Designing a minibinder against a putative Y2126 family protein from Rhodobacterales

Target sequence: MKFLVTTMFAFFGTTAAVQACPTFSMTGVEQYNATGQQLYSPQRYSVVAGGDNYIFNCSQVRPLTDTGPGYFASQPDFSFFLSGMGPYSLHITVTGLCDSAVLINTGAANWYYDDDDYNDGSGGAQITLNNPSNGRIDIWAGTYEPGYCDAVLTLETF

Starting binder sequence: VSYTDEEIERIMAELYEELGSPKMALRALLRRISPNGDEEERAQATRVANEYLARKKAEKEEAAQ

Computed backbone of the complex, before any changes:
Amino acid sequence: MKFLVTTMFAFFGTTAAVQACPTFSMTGVEQYNATGQQLYSPQRYSVVAGGDNYIFNCSQVRPLTDTGPGYFASQPDFSFFLSGMGPYSLHITVTGLCDSAVLINTGAANWYYDDDDYNDGSGGAQITLNNPSNGRIDIWAGTYEPGYCDAVLTLETF
Amino acid sequence: VSYTDEEIERIMAELYEELGSPKMALRALLRRISPNGDEEERAQATRVANEYLARKKAEKEEAAQ
């Protein structure tokens, strides 16, 4: 009995040991410094949206907004190091030819999510931060359904 | 330059083997297949890449049984 359990555990354990769920312990694939003033002209970044992590399986990701379905990578797609944000609000938008989603972390337990209900007719996902903090913000571009999507991240202050 | 689906899959397989990440491989594929950002080329590459990645995932799941 023990030897059969040990054999099964070894195979399943190795396949399940991969880093799962979005984490802020990893720095984004792309890293940028930006000021609130610089972002007053919208900044656009190409990104592949999607990932292997279904957000509802991720108990440590508890957005302060509503949470909907979404597939995201573990590593952020971007880390932005923001400064001069005090006078501004910040819009973070992901658009693509798929039903996109956006997830961000602004520090520790501060998660925000949106899906493709952005009402400007683009079909994009958008998070608005009315009082964005200076410092690091991590951004994931995700998809509503499994798969990968050619997408664009837009950051703009107002 | 236009590519066939077979050519795109071959390039994708090489990138995926080298990079080990679906997202990084597709990002690199898009830059190679569509350097000027043509939407038809990007859509073709994205479709072929997703089909390839779905097959690889299915193979990995079958081998784990």

All structures and binding outcomes described here were computed, and none was measured.

1. The first mutant combined L30Y and N50T, and it was a far poorer predicted binder than the starting design, which remained the incumbent. In the binder, Leu30 of helix 2 had packed on target Asp150, while Asn50 of helix 3 had packed on target Tyr148 and hydrogen-bonded to its backbone. The mutant had no reliable pose, and the effects of the two swaps could not be separated.

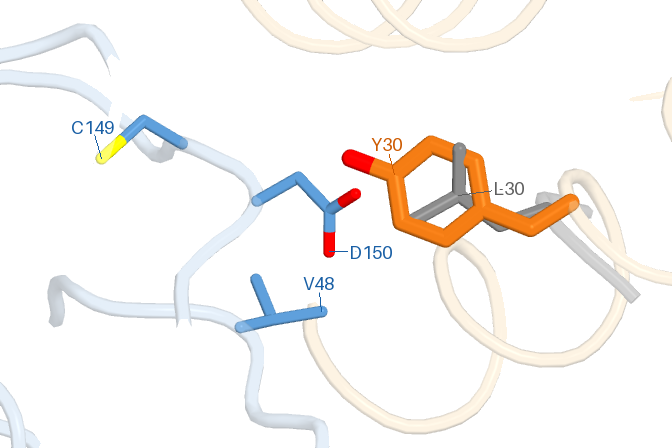
L30Y near target Val48, Cys149 and Asp150, with the old side chain in gray, the new one in orange and target residues in blue. Dashes in these pictures mark polar contacts in a single prediction; the text goes by what most predictions agree on, which may be fewer bonds.

2. Together, L53K and A64I were expected to hurt binding badly, and both were dropped. Leu53 in helix 3 had rested against target Tyr148, whereas Ala64, near the binder's end, had no consistent target contact. The mutant could not be placed with confidence. Putting a charge where leucine met an aromatic residue seemed the likelier cause, though neither swap was tried alone.

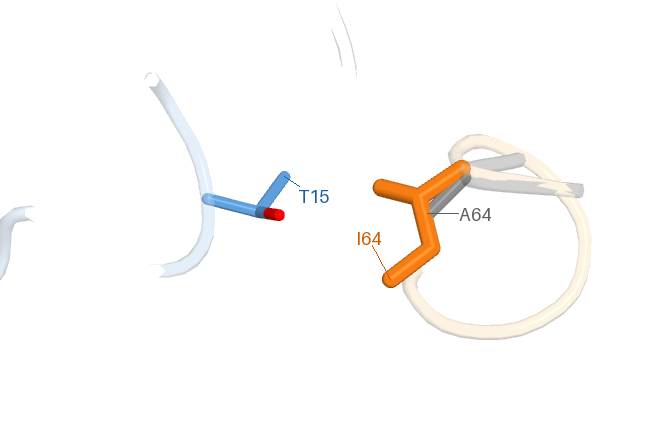
A64I overlaid on the earlier design's pose, with target Thr15.

3. With K23Y, the design was expected to be a much weaker binder, so lysine stayed. From helix 2, Lys23 had hydrogen-bonded to the backbone of target Val48 and Gly50, packed on Val48 and Tyr148, and formed a salt bridge with Asp77. The mutant's pose was uncertain. Tyrosine has neither the positive charge nor the slender, flexible chain that probably let lysine serve all these partners.

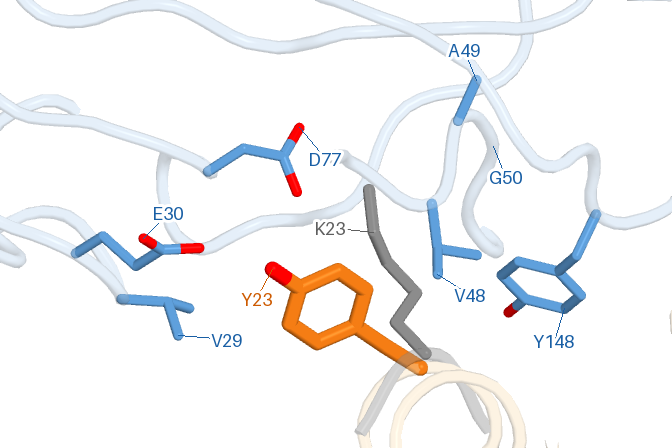
K23Y with target Val48, Gly50, Asp77, Tyr148 and nearby residues.

4. N50I left predicted binding about the same and was not kept. Ile50 still packed on target Tyr148 but could not make asparagine's hydrogen bond to the backbone. Elsewhere, binder Leu53 lost its contact with Tyr148, while Arg27 gained packing on target Val29 and Arg31 gained a salt bridge with target Glu30. The hydrogen bond thus appeared dispensable, at least when other contacts could compensate.

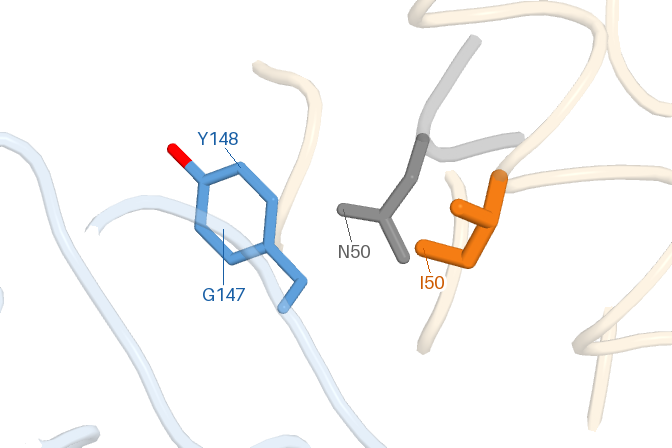
N50I beside target Gly147 and Tyr148.

5. Pairing L30E with R42H gave a far poorer predicted binder, and the incumbent stood. Both original residues had met target Asp150, Leu30 by packing and Arg42, from helix 3, by a salt bridge. No dependable pose emerged for the mutant. Adding a negative charge beside the aspartate while removing its positive partner could have made the site repulsive.

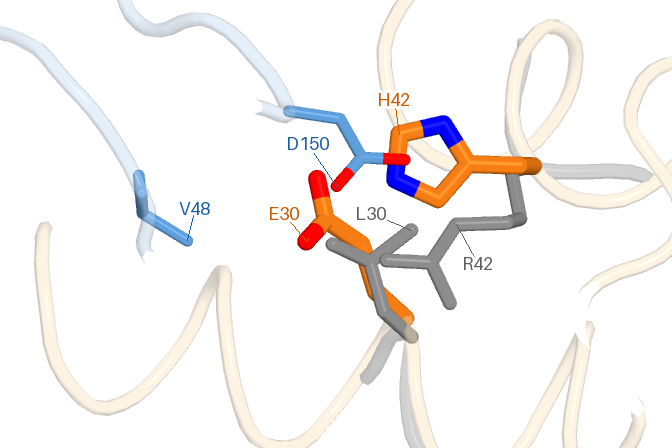
L30E and R42H overlaid on the earlier design's pose, with target Val48 and Asp150.

6. The swaps R27K and L30K were expected to weaken binding greatly and were discarded. Arg27 in helix 2 had packed on target Glu30 and formed a salt bridge with it, and Leu30 had lain against target Asp150. Although lysines might seem good partners for these acids, the mutant had no convincing pose. Complementary charge was apparently not enough, but either swap could have been responsible.

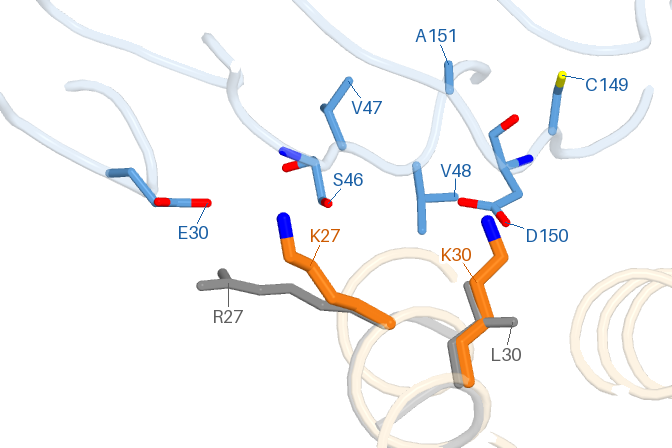
R27K and L30K overlaid on the earlier design's pose, with target Glu30, Val48, Asp150 and their neighbors.

7. R42H on its own was expected neither to help nor to hurt, and the incumbent kept arginine. His42 replaced the salt bridge to target Asp150 with a hydrogen bond and packing on the same residue. A polar partner therefore seemed sufficient here. This suggested that the loss in mutant 5 came from L30E, alone or in combination with the histidine.

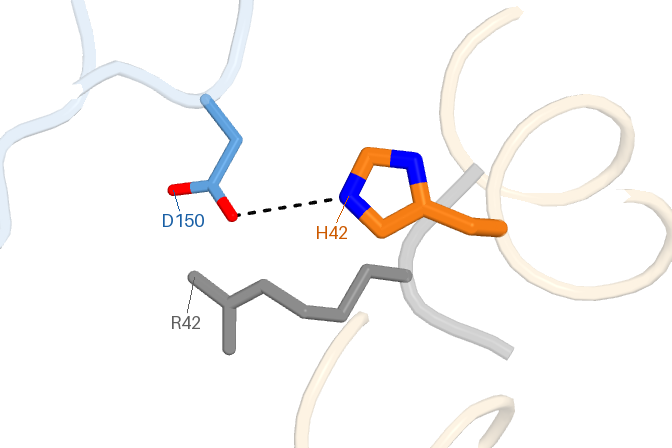
R42H with target Asp150.

8. The mutant carrying T46D and N50H was a much poorer predicted binder, and neither swap was retained. Thr46 in helix 3 had only grazed target Tyr148 and Asp150, while Asn50 had engaged Tyr148 through packing and a hydrogen bond. The mutant's placement was unreliable. Asp46 may have been repelled by Asp150, or the histidine ring may have fitted poorly against Tyr148.

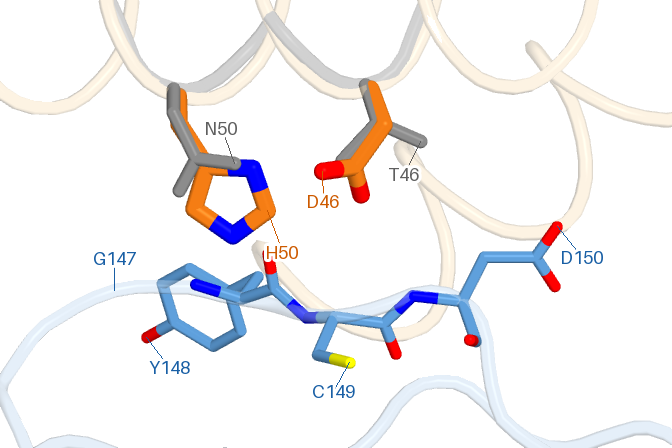
N50H and T46D overlaid on the earlier design's pose, with target Gly147, Tyr148, Cys149 and Asp150.

9. N50D with L53F was expected to hurt severely, leaving the incumbent in place. Asn50 and Leu53 had both packed on target Tyr148, and no trustworthy pose was found without them. Aspartate resembles asparagine in shape but is charged and normally cannot donate a hydrogen bond, and phenylalanine needs more room than leucine. Either difference could have disturbed the fit around the tyrosine.

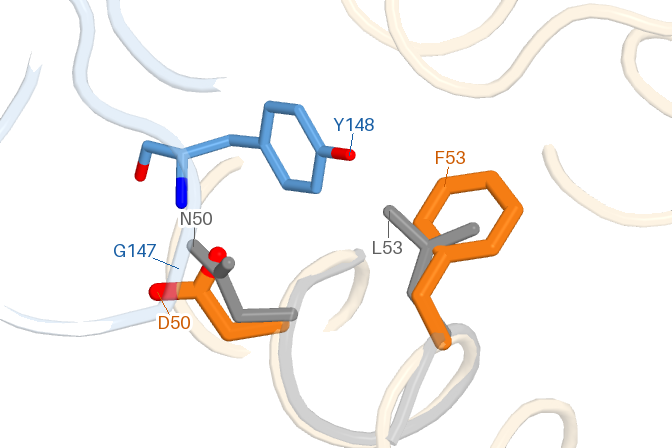
N50D and L53F overlaid on the earlier design's pose, with target Gly147 and Tyr148.

10. K23A produced a poorer predicted binder and was set aside. Alanine is too short to reproduce lysine's salt bridge with target Asp77 or its hydrogen bonds to the Val48 and Gly50 backbone, and the pose became uncertain. Since both a small and a bulky replacement had fared worse, lysine's combination of reach and charge was probably what mattered.

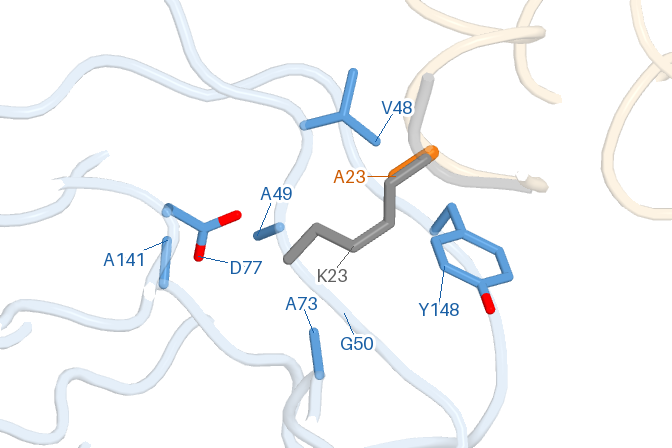
K23A with target Val48, Gly50, Asp77, Tyr148 and surrounding residues.

11. After the swap N50W, the design was expected to be a weaker binder, so Asn50 remained. Asparagine's packing and hydrogen bond at target Tyr148 gave way to a complex that could not be modelled confidently. Isoleucine had been tolerated without that hydrogen bond, which made tryptophan's bulk the more plausible problem.

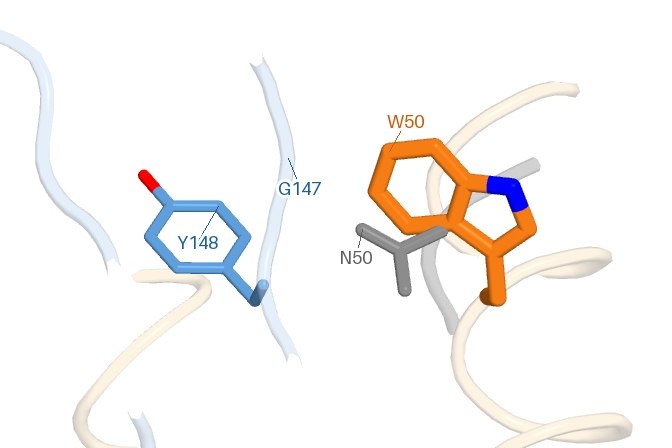
N50W beside target Gly147 and Tyr148.

12. L26Y was expected to hurt binding and was not adopted. Leu26 in helix 2 had packed on target Val48 and Tyr148. Tyr26 kept that packing, extended it to Cys149 and hydrogen-bonded to the backbone of Asp150. The contacts did not explain the outcome, a reminder that a side chain can touch more of the target without improving the prediction.

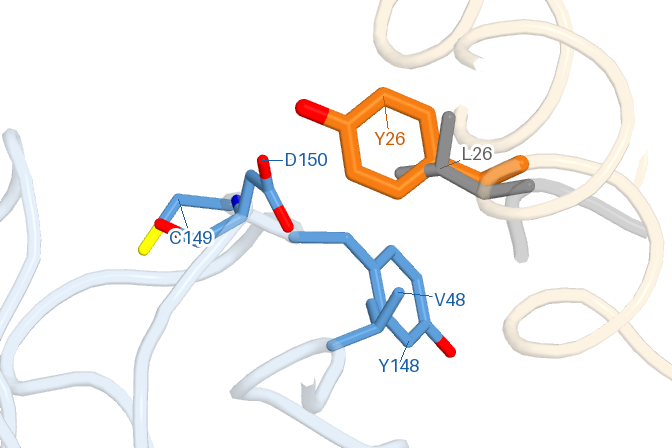
L26Y with target Val48, Tyr148, Cys149 and Asp150.

13. The single swap L30N made a poorer predicted binder, and leucine was retained. Where Leu30 had packed on target Asp150, Asn30 hardly reached it. This position seemed to need leucine's nonpolar shape even though its partner was charged. That reading also fitted the paired mutants that had put tyrosine, glutamate or lysine here.

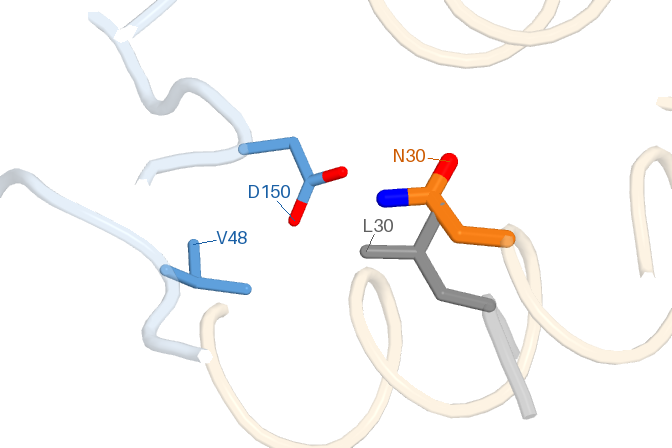
L30N with target Val48 and Asp150.

14. M12I was expected to help, and this mutant became the incumbent. Position 12 lay in helix 1 and made no consistent target contact as either methionine or isoleucine, so the interface offered no direct explanation. The more rigid, branched side chain may have improved packing within the binder itself.

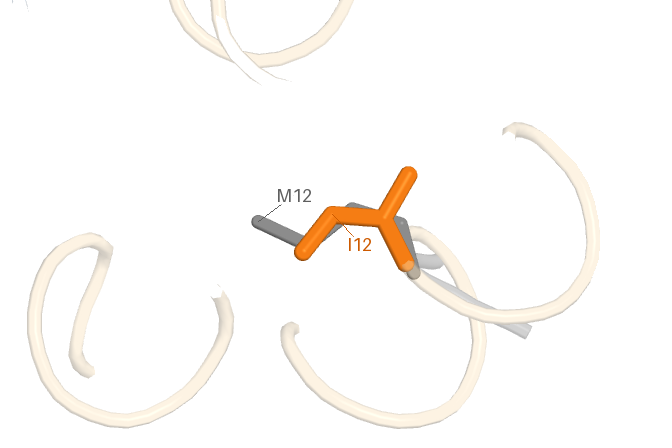
M12I, with no target residue close enough to be drawn.

15. Adding M24Q and R31E to the incumbent gave a better predicted binder, and both were carried forward. In helix 2, Met24 had packed on target Val29 and Arg31 had only brushed target Glu30. Neither Gln24 nor Glu31 touched the target consistently, so new contacts could not account for the gain. Both may suit a solvent-exposed helix surface, but their separate contributions were unknown.

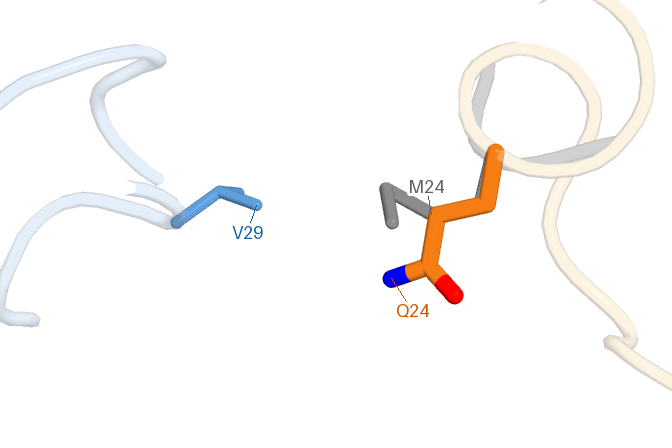
M24Q near target Val29.

16. With R27L added, the design was expected to be a stronger binder, and it became the incumbent. Arg27 had formed a salt bridge with target Glu30, whereas Leu27 packed on Ser46 and Val48 in a target strand. Binder Gln24 also gained packing on target Val29. Covering the strand with a nonpolar side chain was probably worth more than the salt bridge, since charged groups pay a price for shedding water.

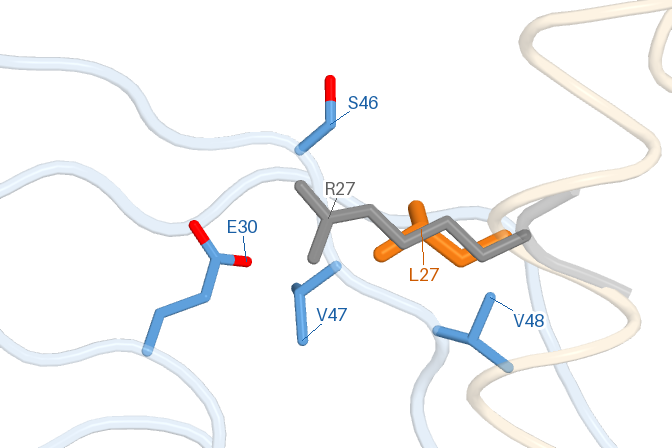
R27L with target Glu30, Ser46, Val47 and Val48.

The best design overall carried M12I, M24Q, R27L and R31E. It was a far better predicted binder than the starting design, and its interface was modelled with confidence.

Final binder sequence: VSYTDEEIERIIAELYEELGSPKQALLALLERISPNGDEEERAQATRVANEYLARKKAEKEEAAQ

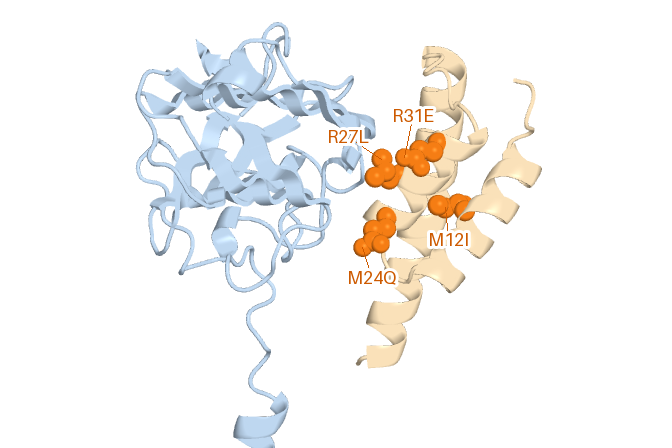
The final complex, with the target in pale blue, the binder in pale orange and side chains that differ from the start as orange spheres.

Taken together, the predictions favored a binder that covered target Val48 and Tyr148 and supplied polar partners for nearby acids. On binder helix 2, they favored lysine at 23, reaching target Asp77 and the backbone of Val48 and Gly50. They also favored leucines at 26, 27 and 30, packing respectively on Val48, on Ser46 and Val48, and on Asp150. Away from the interface, isoleucine was preferred to methionine at 12, and Gln24 and Glu31 were favored as a pair.

On helix 3, arginine or histidine at 42 suited target Asp150, and a medium-sized asparagine or isoleucine at 50 suited Tyr148. Binder Pro22 and Leu53 also packed on Tyr148, Glu39 packed on target Leu97, and Lys57 formed a salt bridge with target Asp52, although none of these four positions was varied alone.

The predictions argued against losing Lys23, against the large aromatics tried at 23, 26 and 50, and against a polar replacement for Leu30. Less certainly, because the swaps came in pairs, they also argued against new acidic side chains near target Asp150 or Tyr148 and against replacing Leu53.